Biochemist: The target is a phosphoesterase from Brevibacteriaceae, possibly one domain of a longer protein. The binder is a 67-residue minibinder with a loop near its start, followed by three helices. Here are the two starting sequences.
Target: MLPSDSSDELLSVGVTIDIPEPYGSELRGRRLQFGDARAETIPAHITIIPPCTIPAGSWPGVREHIVEVADQTSPFTIELRGTGTFRPVSPVVFVAVANGIAHCQSLSAQLRQGVLDQDLAFPYHPHVTIAQELDDERLDIAYDALADFELSFMVHGFGVYLHGPDGEWRLQDRVHFGP
Starting binder: SAASSWLGDYQLDQFIAGAISMMRALGLLSDEFLEELREVMKEPGLSAEEKRERMLAIVERYKERRQ

Modelled complex:
Amino acid sequence: MLPSDSSDELLSVGVTIDIPEPYGSELRGRRLQFGDARAETIPAHITIIPPCTIPAGSWPGVREHIVEVADQTSPFTIELRGTGTFRPVSPVVFVAVANGIAHCQSLSAQLRQGVLDQDLAFPYHPHVTIAQELDDERLDIAYDALADFELSFMVHGFGVYLHGPDGEWRLQDRVHFGP
Amino acid sequence: SAASSWLGDYQLDQFIAGAISMMRALGLLSDEFLEELREVMKEPGLSAEEKRERMLAIVERYKERRQ
Repeated sequence: MLPSDSSDELLSVGVTIDIPEPYGSELRGRRLQFGDARAETIPAHITIIPPCTIPAGSWPGVREHIVEVADQTSPFTIELRGTGTFRPVSPVVFVAVANGIAHCQSLSAQLRQGVLDQDLAFPYHPHVTIAQELDDERLDIAYDALADFELSFMVHGFGVYLHGPDGEWRLQDRVHFGP
Repeated sequence: SAASSWLGDYQLDQFIAGAISMMRALGLLSDEFLEELREVMKEPGLSAEEKRERMLAIVERYKERRQ
């Protein structure tokens, strides 16, 4: 068992779809250029399950569930196109998911069972963050710089990340979809 | 590391994205609603969970006004 199996410890679990290379590195590099230092260690991604805290002892069962959901999922296409923002509510600019939203929503909903079933008062909305917690001038630069960005790609699986008591997120597994 | 800063703020951004999307779909998105959410986000001293709770209350009030 790779994660800690101490029943007293907590883990946070996150599930993401990576943006394929070279476009993932392109988006990450642009995020750094805008001044968002988070991209020094965070790759470009679409979040499917945001960080969800579980007892460490629950991890083996959670992993089995994740694999079962992936086995039931067929590859699907995501299209990214243009930019959006959560302003004025949140200082975030993102690349929008133009196609594949329903597939991402379905995947998220299927994974969110048992201890992963955190209360979402609102619908899950996929996106690729490219600038966060910057002033409005920098957020405007990000919004305009990637306004014409387009990418279409096939998704064959997702990454599962764990964040333990040592303070680090680590890729735990890459999980493939069924045929 | 940047990975360790994910936890609270990341979940709040997903909450905000979902709330805006839902209110738009219901035809209830307005400048007044967005400004109330902004006021919560700007308030000093609130934890991410406290912000989430207050924003949820705002959403509930606006949904009830549709009647």
What does the site look like?

Structural biologist: It is a groove with two characters. H45, T47, H127 and T129 form the paired histidine-threonine motifs typical of 2H phosphoesterases, so its floor is polar. Around them are greasy or stiff residues: P50, P51, F86, P88, V89, F122 and Y161. D119 adds a negative charge on one edge. The structures and the rankings are all computed: a model predicts the complex and its interface is scored, with no assay behind any verdict. For the starting binder, the model finds no docked arrangement it trusts.

Biochemist: The first change is L37F, in the binder's helix 2. What does L37 touch?

Structural biologist: Nothing we can name, since the baseline has no reliable pose. The candidate ranks worse, so the baseline stays. F37 has no trustworthy pose either, so the contacts can't explain the loss.

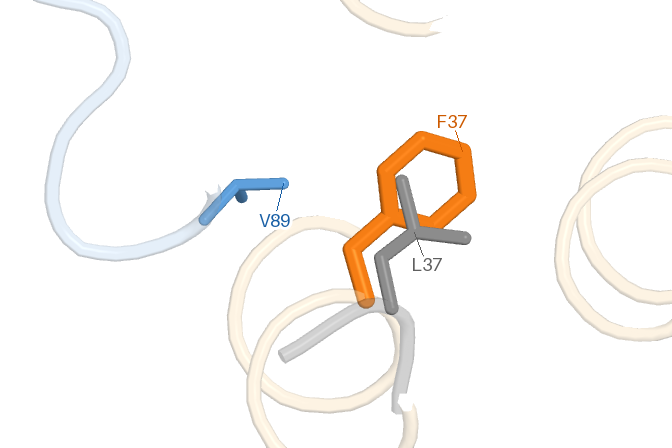
L37F in close-up, with the old side chain gray, the new one orange and the target's V89 blue. Here and below, any dashes link polar atoms that lie close in one sampled model; the discussion ignores those that don't recur across predictions.

Biochemist: Next is L7P, in the loop before helix 1. L7 has no dependable contacts either. What does proline do there?

Structural biologist: It brings a large predicted gain, and L7P becomes the baseline. The model now docks the binder with confidence. P7 rests against the target's P43 and Y161, and its backbone hydrogen-bonds to H45. Proline stiffens a chain, which may help hold the loop in a shape that fits.

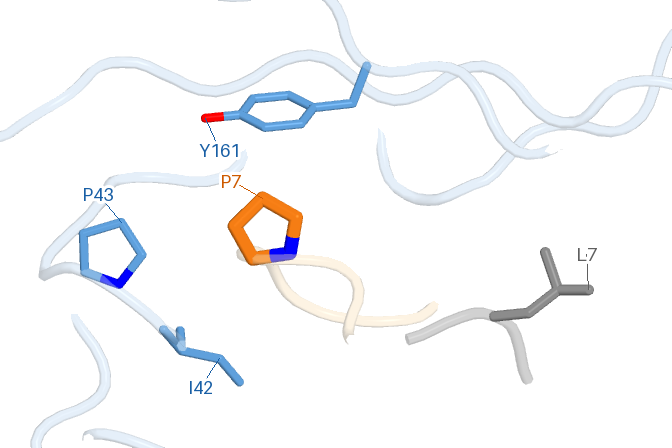
L7P in close-up with the target's I42, P43 and Y161, the old binder laid onto the new pose.

Biochemist: Is it proline itself, or would another greasy residue serve? Take P7I, which puts P43, Y161 and the H45 hydrogen bond at stake.

Structural biologist: The candidate ranks far worse, and P7 stays. With I7 the trusted pose is gone. Isoleucine is greasy too but lacks proline's ring, so stiffness probably matters more here than greasiness.

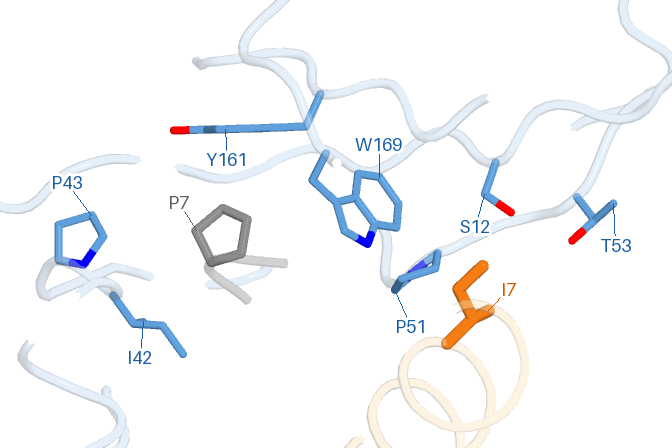
P7I in close-up, the variant laid onto the earlier design's pose, with target residues including P43, P51, Y161 and W169.

Biochemist: Now two changes in helix 1, Q11L+I20E. What do the old residues do?

Structural biologist: Q11 lies against P50, and its side chain hydrogen-bonds to the backbone of P51 and to Q118. I20 sits against F86 and V89. The pair is predicted to be very harmful, so the baseline holds. No reliable pose remains. Leucine can't make Q11's hydrogen bonds, and glutamate would bring charge to a greasy patch, but the pair doesn't show which change costs more.

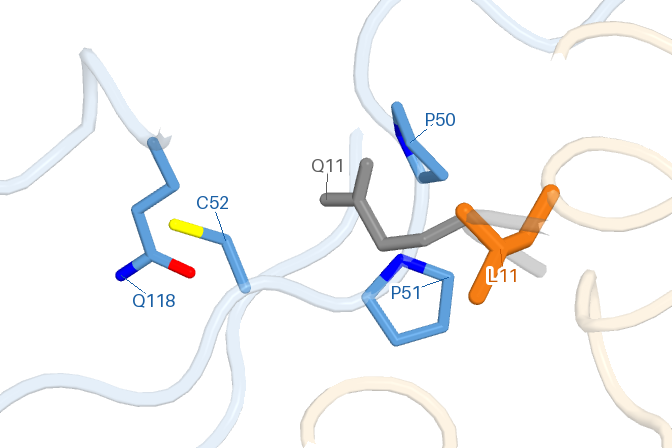
Q11L in close-up with the target's P50, P51, C52 and Q118.

Biochemist: Three changes in the same helix: Q11V+Q14H+A17N. Q11 has the contacts you just gave. What about the others?

Structural biologist: Q14 leans on P50 and Y124, while A17 fits against F86 and H125. Together the changes bring a large predicted loss, again without a trusted pose, and the baseline is kept. Valine can't replace Q11's hydrogen bonds, which may contribute, but the three changes can't be separated.

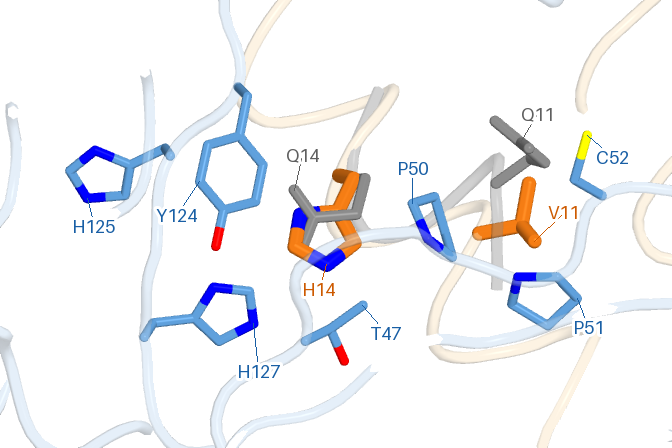
Q11V and Q14H in close-up with target residues including P50, P51, Y124, H125 and H127.

Biochemist: D9E looks mild: same charge, slightly longer side chain. What does D9 hold in the loop?

Structural biologist: It touches T47, to which its backbone also hydrogen-bonds, and its side chain hydrogen-bonds to H127. Even so, D9E ranks far worse and isn't carried forward. The model loses its confident pose. As the charge is unchanged, the extra length is the likely problem.

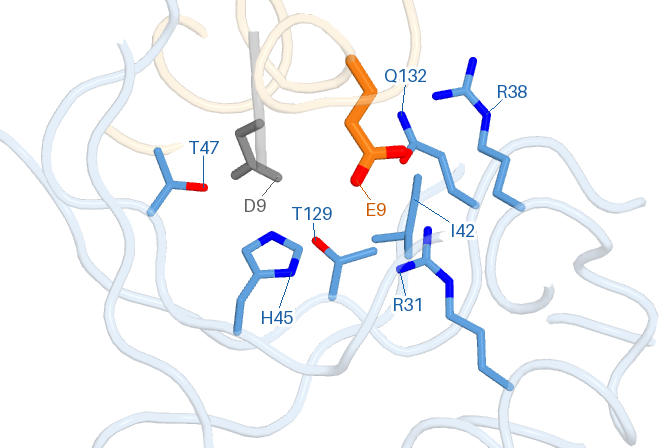
D9E in close-up, the variant laid onto the earlier design's pose, with target residues including H45, T47, T129 and Q132.

Biochemist: Back to position 7 with P7V. Valine is smaller than isoleucine. Does that help it stand in for proline beside P43, Y161 and H45?

Structural biologist: Not enough: it ranks worse, and proline stays. This time the pose survives, but V7 meets P51 instead, and all three of P7's contacts go. Y10 gains a hydrogen bond to T47 and touches P50, without making up the difference. Valine also lacks the stiffening ring, which fits the isoleucine result.

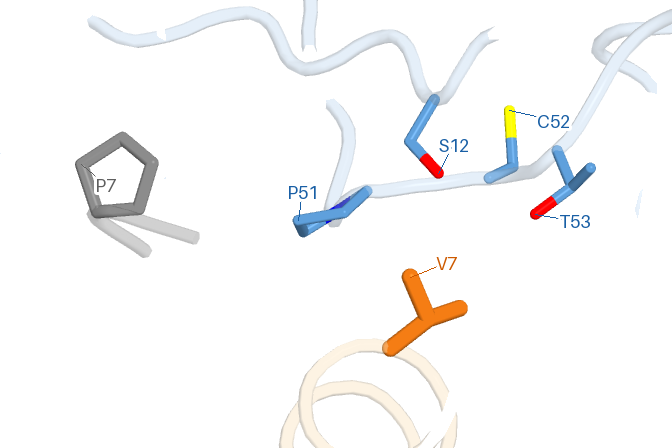
P7V in close-up, the old binder laid onto the new pose, with the target's S12, P51, C52 and T53.

Biochemist: S21R, then, in helix 1. S21 sits against H125. What does a long, positive side chain do?

Structural biologist: It is predicted to be harmful, so S21 stays. R21 still touches H125, so the contacts don't explain the loss. Arginine's bulk or charge may suit the spot poorly, but that is a guess.

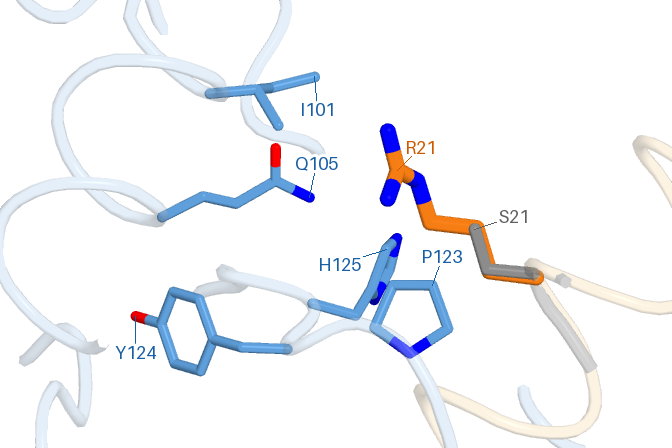
S21R in close-up with target residues including Q105, P123, Y124 and H125.

Biochemist: I20F, on the face of helix 1 that meets F86 and V89?

Structural biologist: A predicted gain, and I20F joins the baseline. F20 keeps both contacts, and I16 nearby now reaches F86 as well. A larger, aromatic side chain probably covers more of this greasy patch.

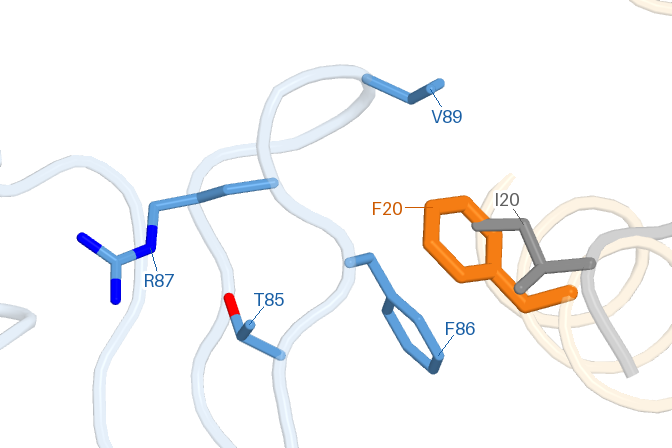
I20F in close-up with the target's T85, F86, R87 and V89.

Biochemist: Next, F15V+R52K. One is in helix 1, the other in helix 3.

Structural biologist: F15 lies against A121 and F122, while R52's side chain hydrogen-bonds to the backbone of D119. The pair ranks better and becomes the baseline. V15 now touches L120 and F122. K52 keeps the hydrogen bond and adds contact with A121. Q11 gains L120 but loses its hydrogen bond to Q118, and L56 comes away from A121. The smaller valine may let the helix settle differently, but the gain belongs to the pair.

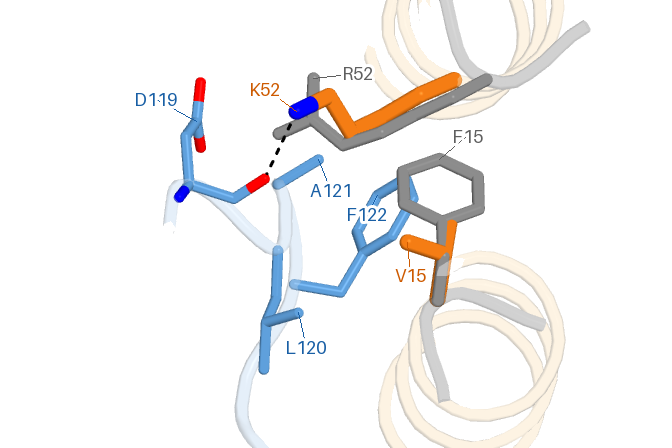
F15V and R52K in close-up with the target's D119, L120, A121 and F122.

Biochemist: D9Y+I16M+L34Y changes the loop and two helices at once. What is at risk?

Structural biologist: D9 still holds T47 and H127, I16 rests on F86 and V89, and L34 in helix 2 meets P88. The candidate is far worse by prediction, so none of the three is kept. No trusted pose is left. Tyrosine is bulky and has no negative charge to offer beside H127, which could be part of it, but the trio hides each share.

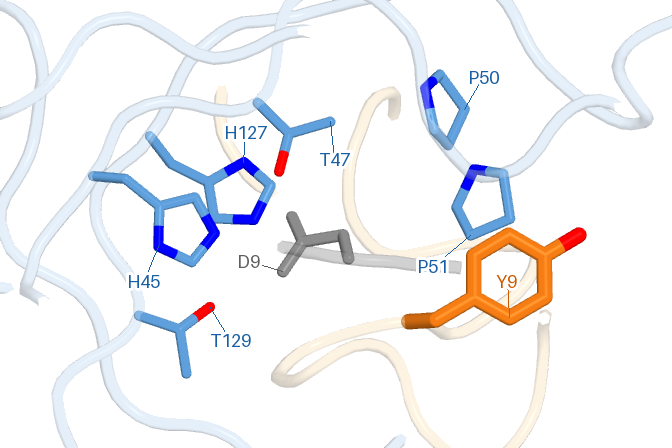
D9Y in close-up with target residues including H45, T47, P50, P51 and H127.

Biochemist: Q14N shortens a side chain without changing its chemistry. Q14 touches P50 and Y124. Does the length matter?

Structural biologist: Apparently so, as it ranks worse and Q14 stays. N14 keeps P50 but no longer reaches Y124, as expected of a shorter side chain. The binder's W6 also leaves the target's V15, and P7 loses both P43 and its hydrogen bond to H45.

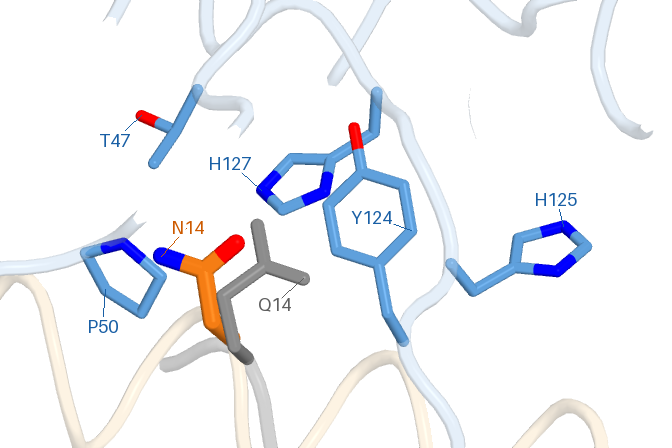
Q14N in close-up with target residues including P50, Y124, H125 and H127.

Biochemist: G8S is a small change in the loop. What does G8 contribute?

Structural biologist: Only light contact with T16, H45 and T47. Still, the change brings a predicted loss and is dropped. S8 has no lasting contact, and its neighbors suffer: W6 leaves the target's V15, while P7 loses P43 and the hydrogen bond to H45. Glycine has no side chain, so perhaps even serine is too much in this tight loop.

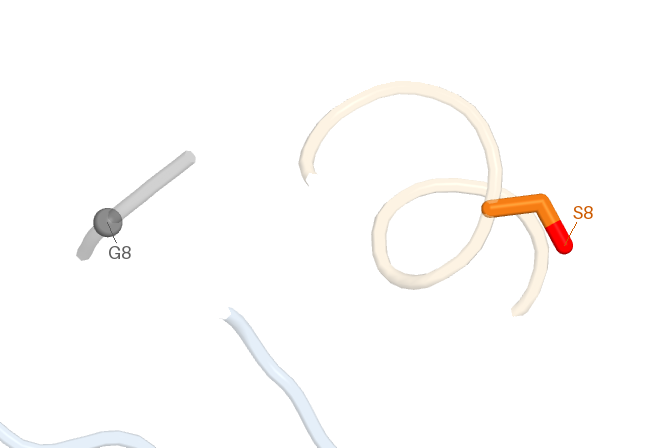
G8S in close-up, the old binder laid onto the new pose, with no target residue close enough to be drawn.

Biochemist: D9K reverses the charge next to T47 and H127. Can lysine find a new partner?

Structural biologist: It does, but the candidate still ranks worse, and D9 is retained. K9 forms a salt bridge with the target's E133 while lying near the target's R38, another positive charge. Its ties to T47 and H127 are gone, W6 loses the target's V15 and Y161, and P7 loses P43. The new salt bridge probably doesn't repay that.

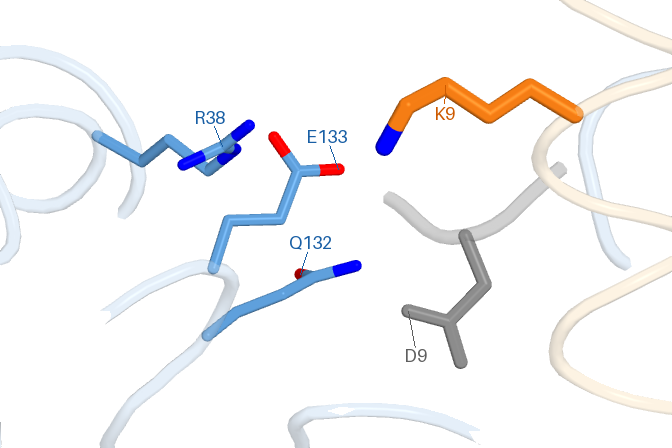
D9K in close-up, the old binder laid onto the new pose, with the target's R38, Q132 and E133.

Biochemist: One change in each helix: S21A+L37M+L56R. What do the old residues do?

Structural biologist: S21 touches H125 and hydrogen-bonds to it, L37 covers V89, and L56 sits against F122. The trio is predicted to be helpful and becomes the baseline. A21 and M37 keep their neighbors, though the H125 hydrogen bond goes. R56 now touches A121 and forms a salt bridge with D119, as does K52. The binder's E53, also negative, ends up near D119. Positive charge beside D119 is a plausible source of the gain, but no candidate tests L56R alone.

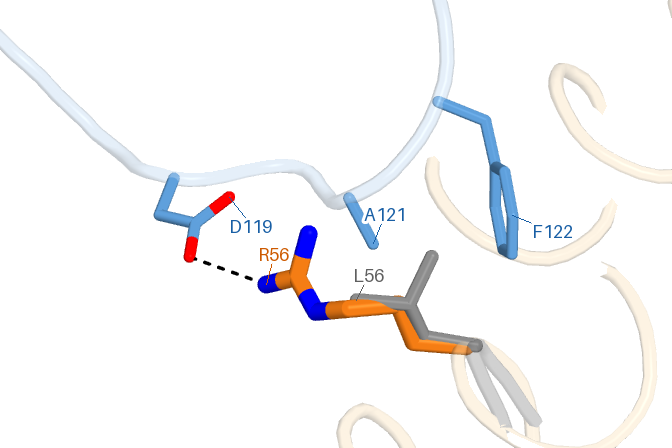
L56R in close-up with the target's D119, A121 and F122.

Biochemist: M41S swaps a greasy side chain in helix 2 for a small polar one. M41 rests on V89.

Structural biologist: The prediction calls it harmless: it ranks about level, and M41 stays. S41 still touches V89, and its side chain hydrogen-bonds to V89's backbone. That new bond may offset the lost greasy surface.

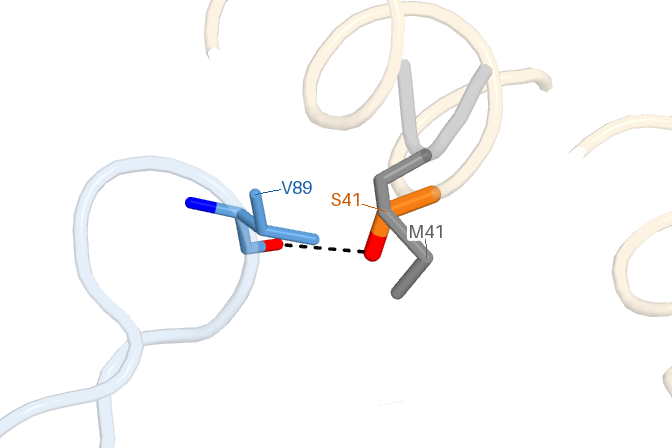
M41S in close-up with the target's V89.

Biochemist: W6E+Y10E puts two negative charges in the loop. W6 looks well buried.

Structural biologist: It touches G14, V15, T16, P51, Y161 and W169 on the target, and Y10 touches P51. Yet the pair ranks about the same, and the baseline doesn't move. E6 loses all of W6's contacts, E10 keeps P51, and K52 loses its salt bridge with D119. Those losses suggest a worse rank, so the contacts don't explain this result.

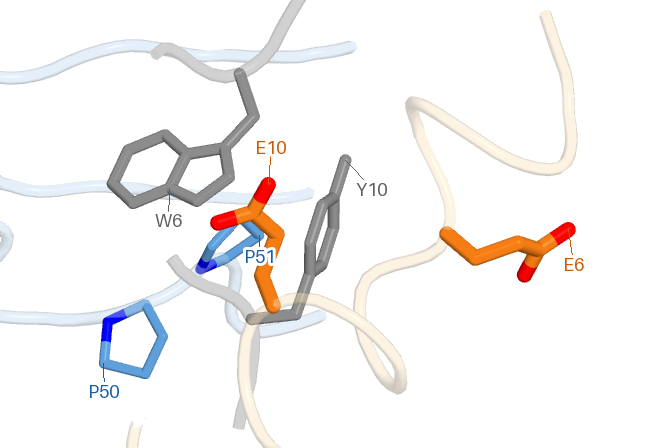
W6E and Y10E in close-up, the old binder laid onto the new pose, with the target's P50 and P51.

Biochemist: So which candidate finishes on top?

Structural biologist: The one that added S21A+L37M+L56R to L7P, I20F and F15V+R52K. It ranks far better than the start, with a confident predicted interface. Whether it really binds is unknown.
Final binder: SAASSWPGDYQLDQVIAGAFAMMRALGLLSDEFLEEMREVMKEPGLSAEEKKERMRAIVERYKERRQ

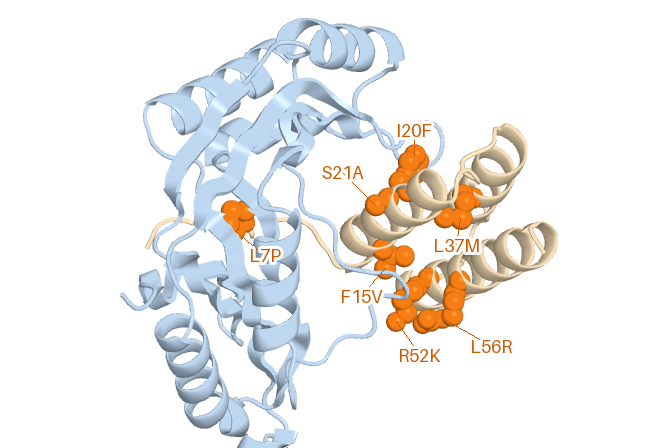
The whole final complex, with the target pale blue, the binder pale orange and the side chains that differ from the start shown as orange spheres.

Biochemist: What does this target want from a binder, then?

Structural biologist: The predictions favor a precise loop first. Position 7 wants proline, ahead of isoleucine and valine. Position 9 wants aspartate for T47 and H127: glutamate and lysine each rank worse alone, and tyrosine fails within a trio. Position 8 favors glycine over serine.

In helix 1, position 14 wants glutamine's full length. Position 20 wants a large greasy side chain, ideally phenylalanine, against F86 and V89; glutamate there was part of a failed pair. Glutamine at 11 looks worth keeping, though it was only ever changed alongside others. Position 21 is better small than as arginine.

In helix 3, positive side chains at 52 and 56 suit D119, though those changes arrived with others. Position 41 tolerates serine. W6 and Y10 stay uncertain, because many contacts there did not mean a better rank.

What to avoid is extra length at 9, a side chain at 8, and anything but proline at 7.